# Reading a Binding Site: A Nanobody Against an Acyl Carrier Protein

The most distinctive residue of this site is a serine at the start of a target helix. Acyl carrier proteins typically carry their cargo on an arm attached to a conserved serine. Beyond it the surface turns greasy, with methionines, an isoleucine and a valine, while lysines and glutamates lie around the edges. A binder here has to satisfy both characters.

The target is an acyl carrier protein from Bacteroides, and the binder is a nanobody, numbered sequentially along its chain.

Target sequence: MKEEKLLKLFGEIFTEVPTNEIVLDAEFKEWEQYSSLTMMILIDKISTEFDVKLKILPLVKAETIGDILELIKG

Starting nanobody: QVQLVESGGGLVQPGGSLRLSCVDSRSISSYLFMNWYRQAPGKERELVAALIYNGDTDYADSVKGRFTISRDNAKNTVYLQMRDLKPEDTAVYYCNLGKPNSPFGGPWGQGTQVTVSS

A model of the two together, with the target as the first chain:
Amino acid sequence: MKEEKLLKLFGEIFTEVPTNEIVLDAEFKEWEQYSSLTMMILIDKISTEFDVKLKILPLVKAETIGDILELIKG
Amino acid sequence: QVQLVESGGGLVQPGGSLRLSCVDSRSISSYLFMNWYRQAPGKERELVAALIYNGDTDYADSVKGRFTISRDNAKNTVYLQMRDLKPEDTAVYYCNLGKPNSPFGGPWGQGTQVTVSS
Repeated sequence: MKEEKLLKLFGEIFTEVPTNEIVLDAEFKEWEQYSSLTMMILIDKISTEFDVKLKILPLVKAETIGDILELIKG
Repeated sequence: QVQLVESGGGLVQPGGSLRLSCVDSRSISSYLFMNWYRQAPGKERELVAALIYNGDTDYADSVKGRFTISRDNAKNTVYLQMRDLKPEDTAVYYCNLGKPNSPFGGPWGQGTQVTVSS
């Protein structure tokens, strides 16, 4: 449920990334669409949709969507 | 082309304080992440403090309560206030400012040396 919801959220924000590349192992910070704007949107939506406050240092260190999922699970 | 300039390092005794500065020629108000890293000899560079666009901050456990990251948008400067310094804080300190389209991947400056020794 959280995994599926998170992957859907990434697909809604990173609209130019093919759906089959939106997987937990994806290194989303290497994507062309990765930017200050898309990341601000992602942080805001994760906070509201999962009702969590992400810790910043782990967020800066995160490399994959799976790393973000682990921050959400706490 | 754009260069980050770190300054404010030096030699201090244990328990002392220093304030590091990171100056960018462009406005810092557009950066997503404003970070301080440090690298001790023979160790990997580690993230010690981060400040994000909305003002939230976070710190490595080893520096919590002793270091404070802040910014002054009018001076295009990010600060790292270090208090109660310990020999373990000895390192070259680097700032890294997130840019649009490259929030973590900007070029590194030369850094500023902090040495904590009695």

The serine is S36 of the target. In the starting model, the binder's L32 and F33 (CDR1) covered S36, M39, M40 and V60, while D58 (CDR2) hydrogen-bonded through its side chain to the target backbone at I56 and L57. Structures and outcomes alike are computed, not measured, and may be mistaken.

Each variant was compared with the parent, the best design so far. One that came out ahead became the next parent; otherwise the parent stayed.

## S30Q/D58N

The first variant changed S30 in CDR1, which only grazed target S36, and D58 in CDR2, which held the backbone of I56 and L57 and packed against both. Computed binding went down, and the model gave no dependable placement for either new residue. Asparagine is close to aspartate in size but lacks its negative charge, which may be what this spot needs. The paired change at 30 leaves that unproven.

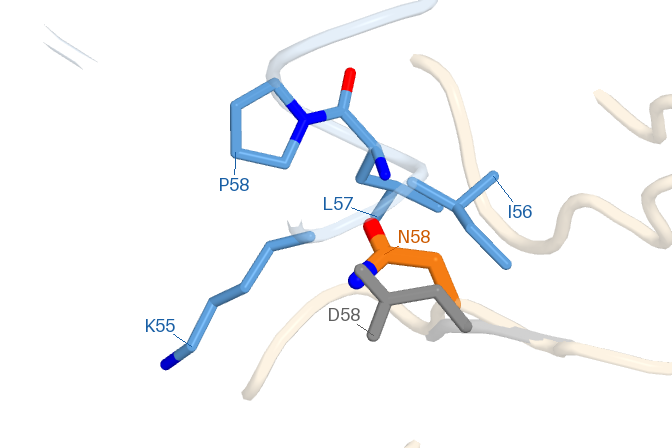
Close-up of D58N laid onto the earlier design's pose, with the old side chain gray, the new one orange, and target residues K55, I56, L57 and P58 blue. Throughout, dashed lines are the polar contacts of just the one model drawn; the text counts only contacts that most of the models share.

## L32M/D56M

L32 in CDR1 packed against target S36, M39 and M40; D56 in CDR2 lay against I56. With methionine at both positions, the variant came out ahead in the prediction and became the parent. M32 kept S36 and M40, and M56 kept I56. The pose shifted, and the binder's F33 exchanged V60 for S36, M39 and I43. Better burial of that ring is a plausible reason, though the two changes cannot be separated.

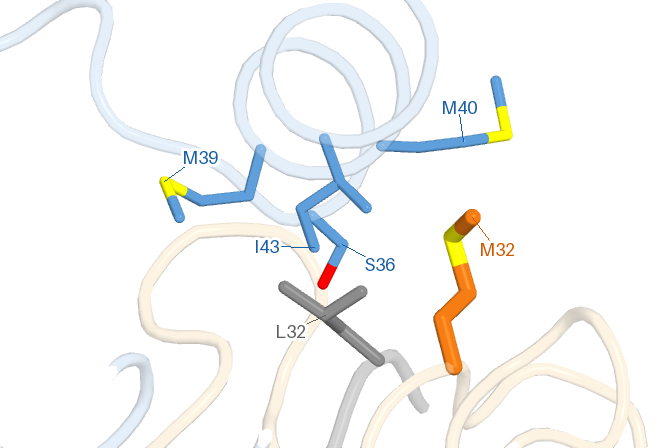
Close-up of L32M, with target residues S36, M39, M40 and I43.

## F33Y/I52F/D58Y/Y59F

F33 now packed on target S36, M39 and I43. In CDR2, I52 packed on I56, D58 held the I56 and L57 backbone, and Y59 grazed L57. Changing all four sent computed binding down by a wide margin, with no trustworthy placement for the new side chains. Replacing the charged D58 with an uncharged ring probably hurt, but the other three changes share the blame.

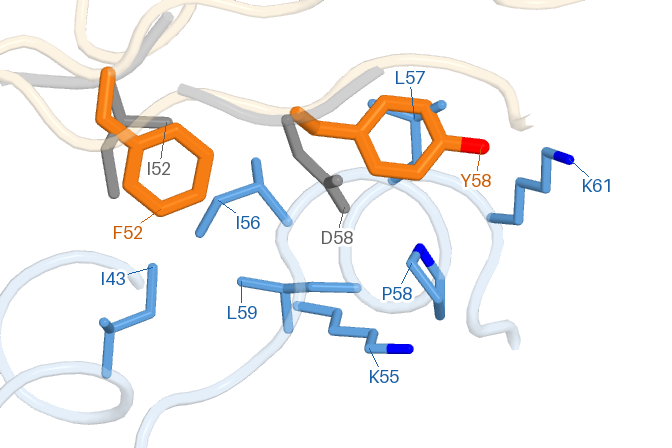
Close-up of D58Y and I52F laid onto the earlier design's pose, with target residues I43, K55, I56, L57, P58, L59 and K61.

## S102D/P103R

Both changes fell in CDR3. S102 had no lasting contact with the target, while P103 rested on Y34, S35 and S36. The variant came out behind, and neither new residue could be placed reliably. An arginine might be expected to suit the nearby glutamates, so the contacts do not explain this result.

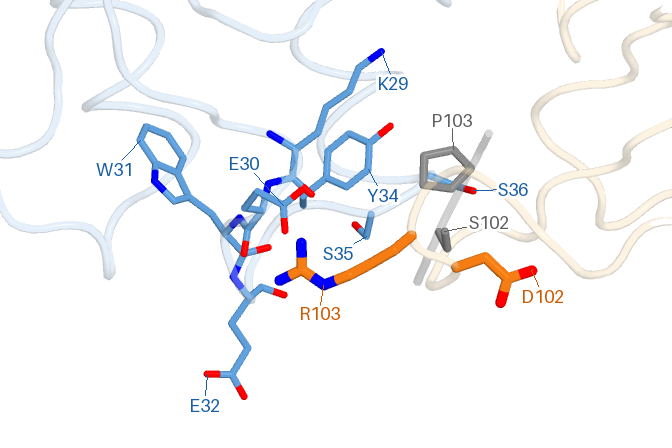
Close-up of P103R and S102D laid onto the earlier design's pose, with target residues K29, E30, W31, E32, Y34, S35 and S36.

## D58I/P103F/F104Q

Here D58 lost its charge, P103 became a large ring, and F104, which packed on target K29 and V60 from CDR3, became polar. Computed binding fell heavily, and the binding arrangement was left unresolved. Isoleucine cannot replace D58's side-chain hydrogen bonds, a likely part of the loss, though three changes were made at once.

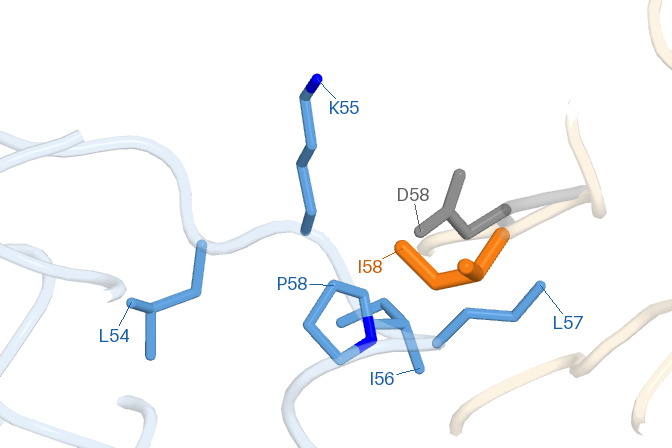
Close-up of D58I laid onto the earlier design's pose, with target residues L54, K55, I56, L57 and P58.

## D58Y/Y59D/P100A

This variant moved the acid one place along CDR2, from 58 to 59, and replaced P100 in CDR3, whose backbone was hydrogen-bonded to the backbone of target S36. It finished far behind the parent, without a dependable pose. An acid at 59 evidently did not make up for losing the one at 58, although P100A may have contributed.

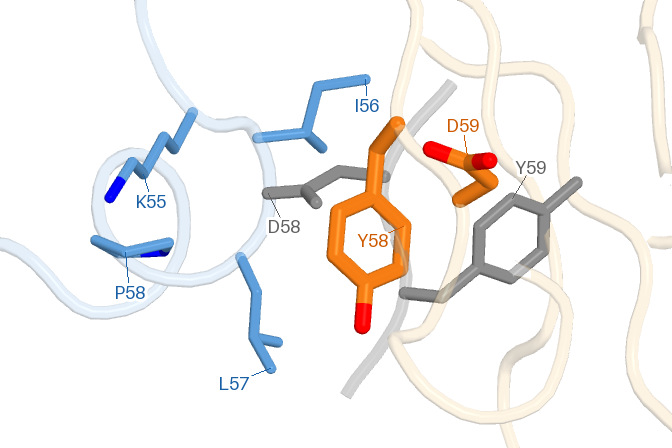
Close-up of D58Y and Y59D, with target residues K55, I56, L57 and P58.

## M32L/K99R/N101D/P103R

M32 packed on target S36 and M40. In CDR3, K99 hydrogen-bonded to S36 through its backbone, N101 brushed Y34 and S35, and P103 covered Y34, S35 and S36. Computed binding was essentially unchanged, so the parent stayed. D101 formed a salt bridge with K29 and R103 one with E30, but F33 lost I43 and Y53 lost M40 and D44. The new charge pairs were probably offset by those losses.

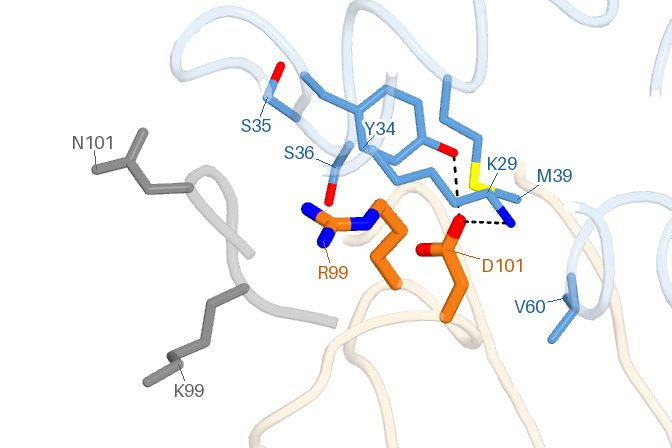
Close-up of N101D and K99R, with the old binder laid onto the new pose and target residues K29, Y34, S35, S36, M39 and V60.

## M32W/P103T/F104L

Tryptophan replaced M32 over target S36 and M40, threonine replaced P103 beside Y34, and leucine replaced F104 against K29 and V60. The variant came out far behind, its new contacts too uncertain to read. Tryptophan's bulk may be too much for position 32, but nothing here isolates it.

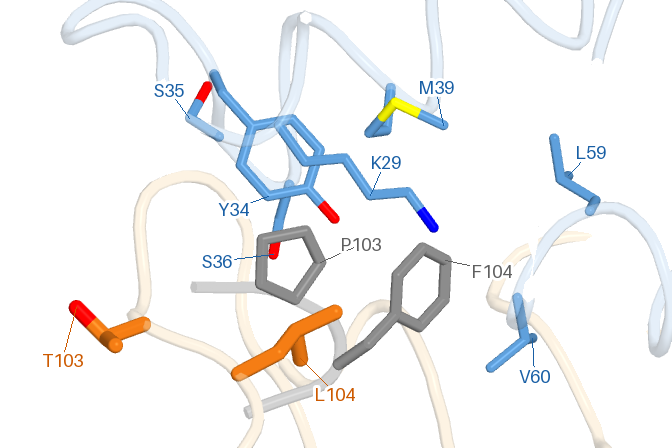
Close-up of P103T and F104L laid onto the earlier design's pose, with target residues K29, Y34, S35, S36, M39, L59 and V60.

## M32L/M56D/P103R

Two changes restored the starting residues at 32 and 56, where methionines had packed on target S36, M40 and I56. The third replaced P103, which lay on Y34, S35 and S36. Computed binding went up, giving a new parent. L32 kept S36 and M40, D56 paired with K53, and R103 lay near E27 and E30. Opposite charges plausibly helped. This parent differs from the starting design only by P103R, so the predictions favor that change on its own in the original setting.

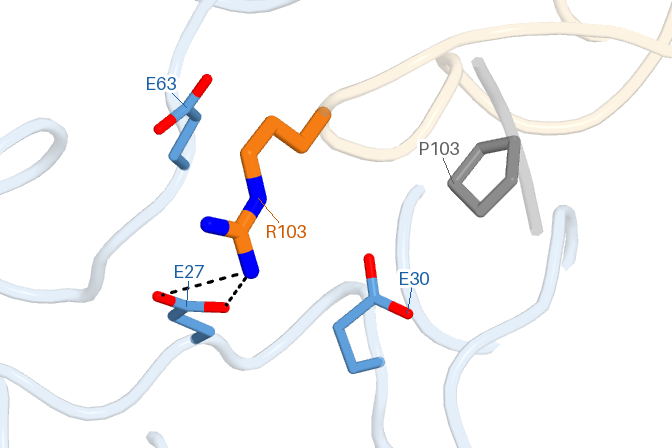
Close-up of P103R, with the old binder laid onto the new pose and target residues E27, E30 and E63.

## L32Y/A50F/Y59I/G98A

L32 packed on target S36 and M40. A50 and Y59 in CDR2 touched I56 and L57 only lightly, as G98 in CDR3 did S36. The variant fell far behind, with no settled pose. Added bulk at 32 and 50 may have crowded the interface, but four simultaneous changes forbid a firmer verdict.

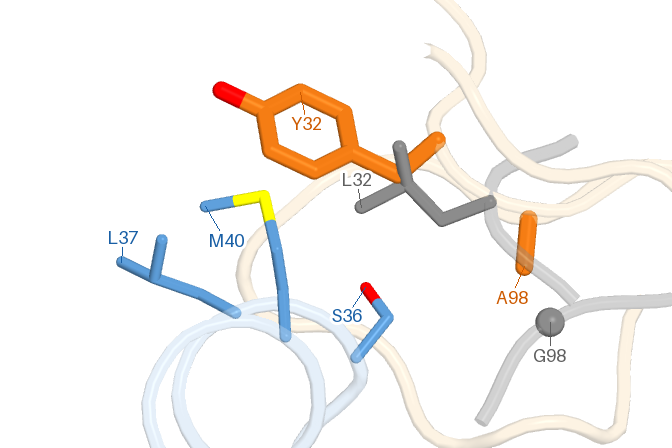
Close-up of L32Y and G98A, with target residues S36, L37 and M40.

## Y31A/G98L/N101R

Y31 in CDR1 made no lasting contact. In CDR3, G98 brushed target S36, and N101 brushed K29 and V60. The variant came out ahead and became the parent. The new side chains themselves touched little, but P100's backbone now hydrogen-bonded to S35 and to the backbones of S36 and L37, while K99 lost its bond to S36. A better-seated CDR3 is the likely gain, from the three changes together.

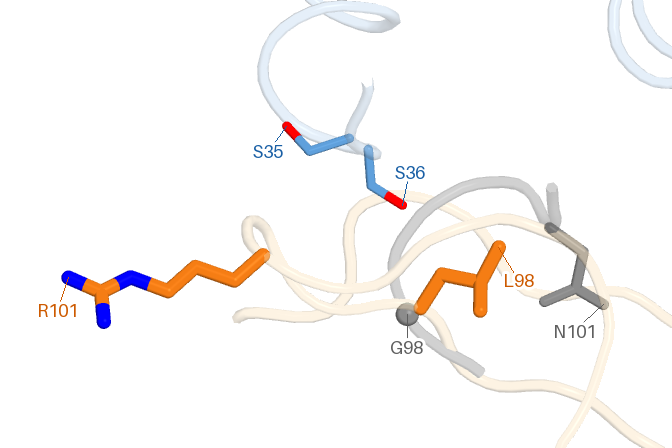
Close-up of N101R and G98L, with the old binder laid onto the new pose and target residues S35 and S36.

## L98I/R101G/S102A

All three changes were in CDR3: L98 and R101 made faint contacts with target S36 and S35, while S102 hydrogen-bonded to S36 through its backbone. Computed binding dropped sharply. A102 kept those bonds, and K99 and G101 gained backbone bonds to S36, but P100 lost its bonds to S35, S36 and L37. Losing that anchor probably outweighed the gains.

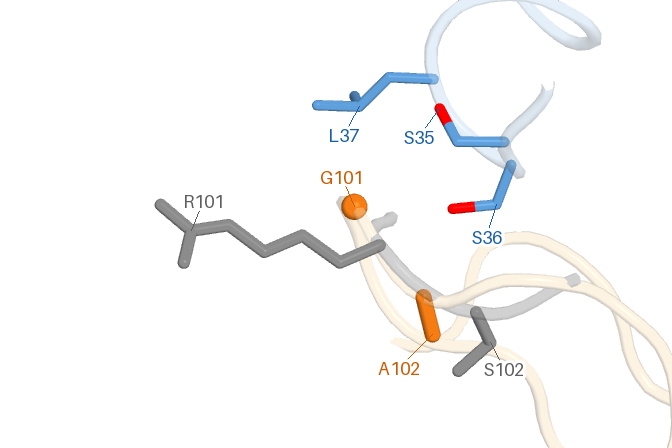
Close-up of S102A and R101G, with target residues S35, S36 and L37.

## L32F/T57A/K99G

L32 packed on target S36 and M40; T57 in CDR2 grazed I56, and K99 in CDR3 grazed S36. The variant ended far behind. F32 even added L37, while Y53 lost its contacts with M40, I43 and D44. Glycine may have loosened CDR3, but the contacts do not settle the cause.

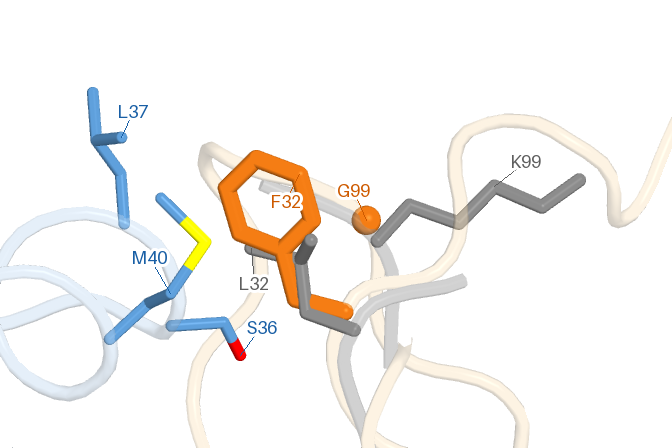
Close-up of L32F and K99G, with target residues S36, L37 and M40.

## D58F/R103Y/F104P

D58 still held the target backbone at I56 and L57. R103's side chain now hydrogen-bonded to the backbone of K29, W31 and Y34, and F104 packed on Y34, M39 and V60. Replacing all three brought a large predicted loss and no reliable pose. Two charged residues had become uncharged, a likely handicap, but the damage cannot be divided among the changes.

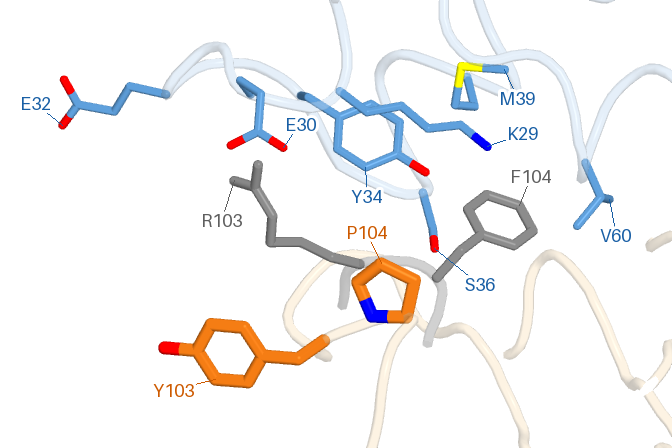
Close-up of R103Y and F104P laid onto the earlier design's pose, with target residues K29, E30, E32, Y34, S36, M39 and V60.

## I52A/Y53A/K99R

In CDR2, I52 packed on target I56, and Y53 packed on M40, I43 and D44 with hydrogen bonds to the M40 backbone and D44. K99 grazed S36. Computed binding went down steeply. A52 and A53 made only light contact, and R99 did no more than K99 had. Alanine at 52 was probably too small to keep its hold on I56.

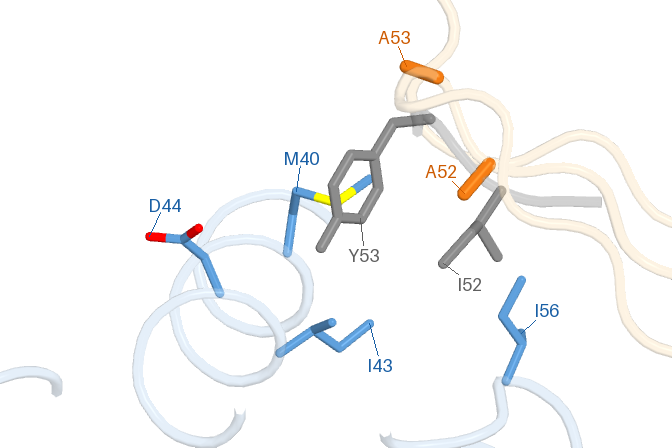
Close-up of Y53A and I52A, with target residues M40, I43, D44 and I56.

## Y53K/R103L/F104I

This variant replaced Y53 beside target M40, I43 and D44, R103 along the K29, W31 and Y34 backbone, and F104 over Y34, M39 and V60. It came out far behind, with its new contacts unresolved. Leucine has neither arginine's charge nor its hydrogen bonds, which may explain part of the drop.

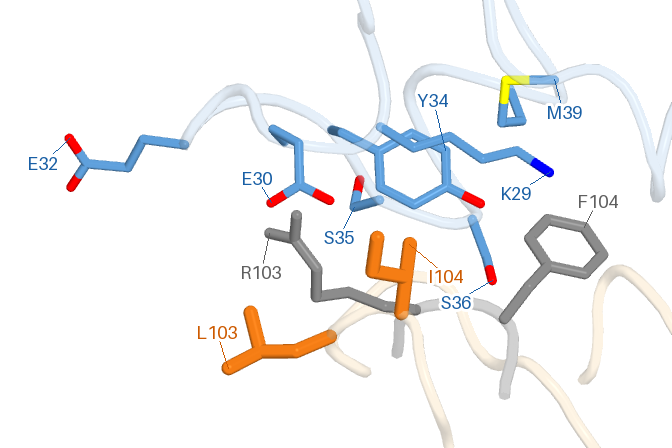
Close-up of F104I and R103L laid onto the earlier design's pose, with target residues K29, E30, E32, Y34, S35, S36 and M39.

## F33W/R103Q/F104N

F33 packed on target S36, M39 and I43, with R103 and F104 in the CDR3 contacts just described. Computed binding fell by a large amount. W33 moved to I43, I56 and V60, giving up S36 and M39, while Q103 and N104 found no lasting partner. Polar asparagine is a poor match for the greasy patch F104 had covered, a likely contributor.

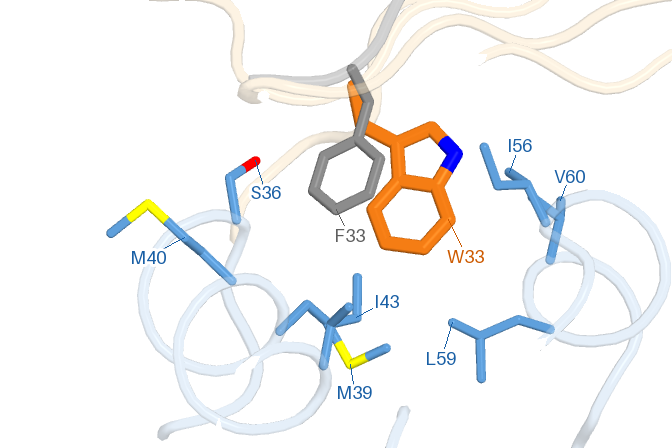
Close-up of F33W, with target residues S36, M39, M40, I43, I56, L59 and V60.

## D58W/P100S

D58 held the target backbone at I56 and L57, and P100's backbone bonded to S35, S36 and L37. Changing both left the variant far behind, without a dependable pose. Tryptophan brings bulk but no negative charge, a probable fault at 58; P100S may have added to it.

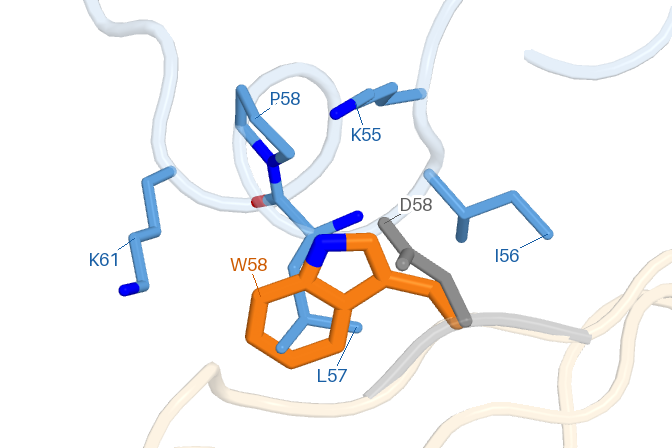
Close-up of D58W laid onto the earlier design's pose, with target residues K55, I56, L57, P58 and K61.

## I52T/Y53S/K99R/S102D

I52 packed on target I56, Y53 on M40, I43 and D44, and K99 grazed S36, while S102 hydrogen-bonded to S36 through its backbone. The variant came out ahead and became the parent. T52 kept I56 and added M40; S53 and R99 made only slight contact, and D102 kept a backbone bond to S36. F33 gained M40 and I56, and L32 gained L37. Smaller side chains at 52 and 53 may have let the CDR1 residues settle more closely, though S102D changed too.

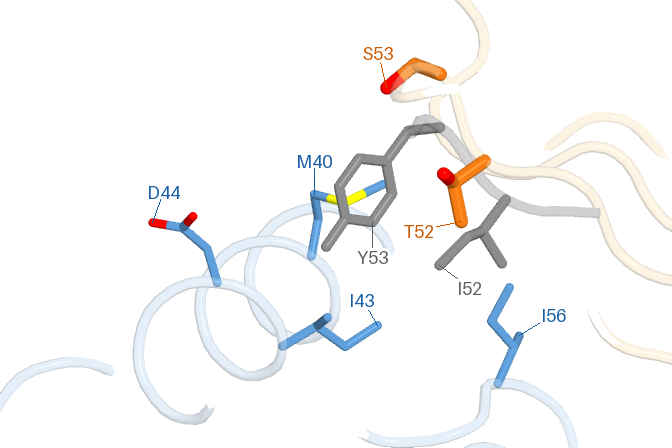
Close-up of Y53S and I52T, with target residues M40, I43, D44 and I56.

## The final design

That variant was the best overall, far ahead of the starting design in the prediction, with a confidently modelled interface. It carries Y31A, I52T, Y53S, G98L, K99R, N101R, S102D and P103R.

Final sequence: QVQLVESGGGLVQPGGSLRLSCVDSRSISSALFMNWYRQAPGKERELVAALTSNGDTDYADSVKGRFTISRDNAKNTVYLQMRDLKPEDTAVYYCNLLRPRDRFGGPWGQGTQVTVSS

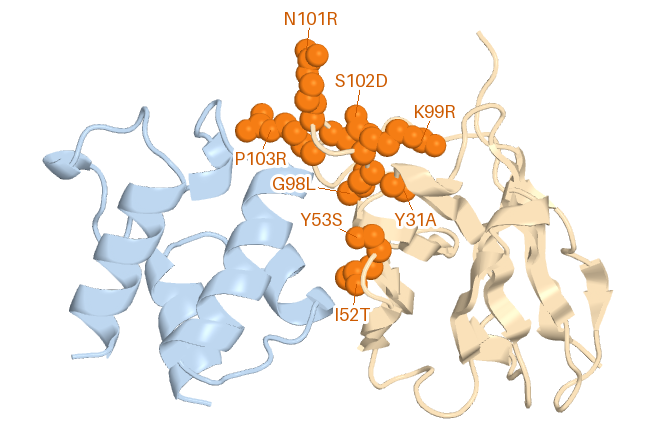
The whole final complex, with the target pale blue, the binder pale orange, and side chains that differ from the start shown as orange spheres.

## What this target wants from a binder

The predictions favor a greasy center with charged and hydrogen-bonding edges. At 33, phenylalanine covers S36, M39, M40, I43 and I56; tyrosine and tryptophan both appeared in losing variants. At 32, leucine or methionine suits S36 and M40, while the aromatic replacements all came with large losses. At 104, phenylalanine fits M39 and V60, and no replacement came out ahead.

Keep aspartate at 58 for the I56 and L57 backbone: every variant without it fell behind, though always alongside other changes. Aspartate at 56 can pair with K53, but methionine was also tolerated. Arginine at 103 suits the K29, W31 and Y34 backbone and nearby glutamates, although its first appearance, with S102D, came out behind. S102D later sat in a winning variant, so its value seems to depend on its surroundings.

Position 52 favored threonine over alanine, and 53 accepted serine despite its lighter contact. Keep P100, whose backbone anchors CDR3 to S35 and L37; both variants that replaced it lost heavily, but neither tested it alone. Avoid trading the acid at 58 for a greasy side chain, or the ring at 104 for a polar one. More contacts alone do not guarantee a better prediction.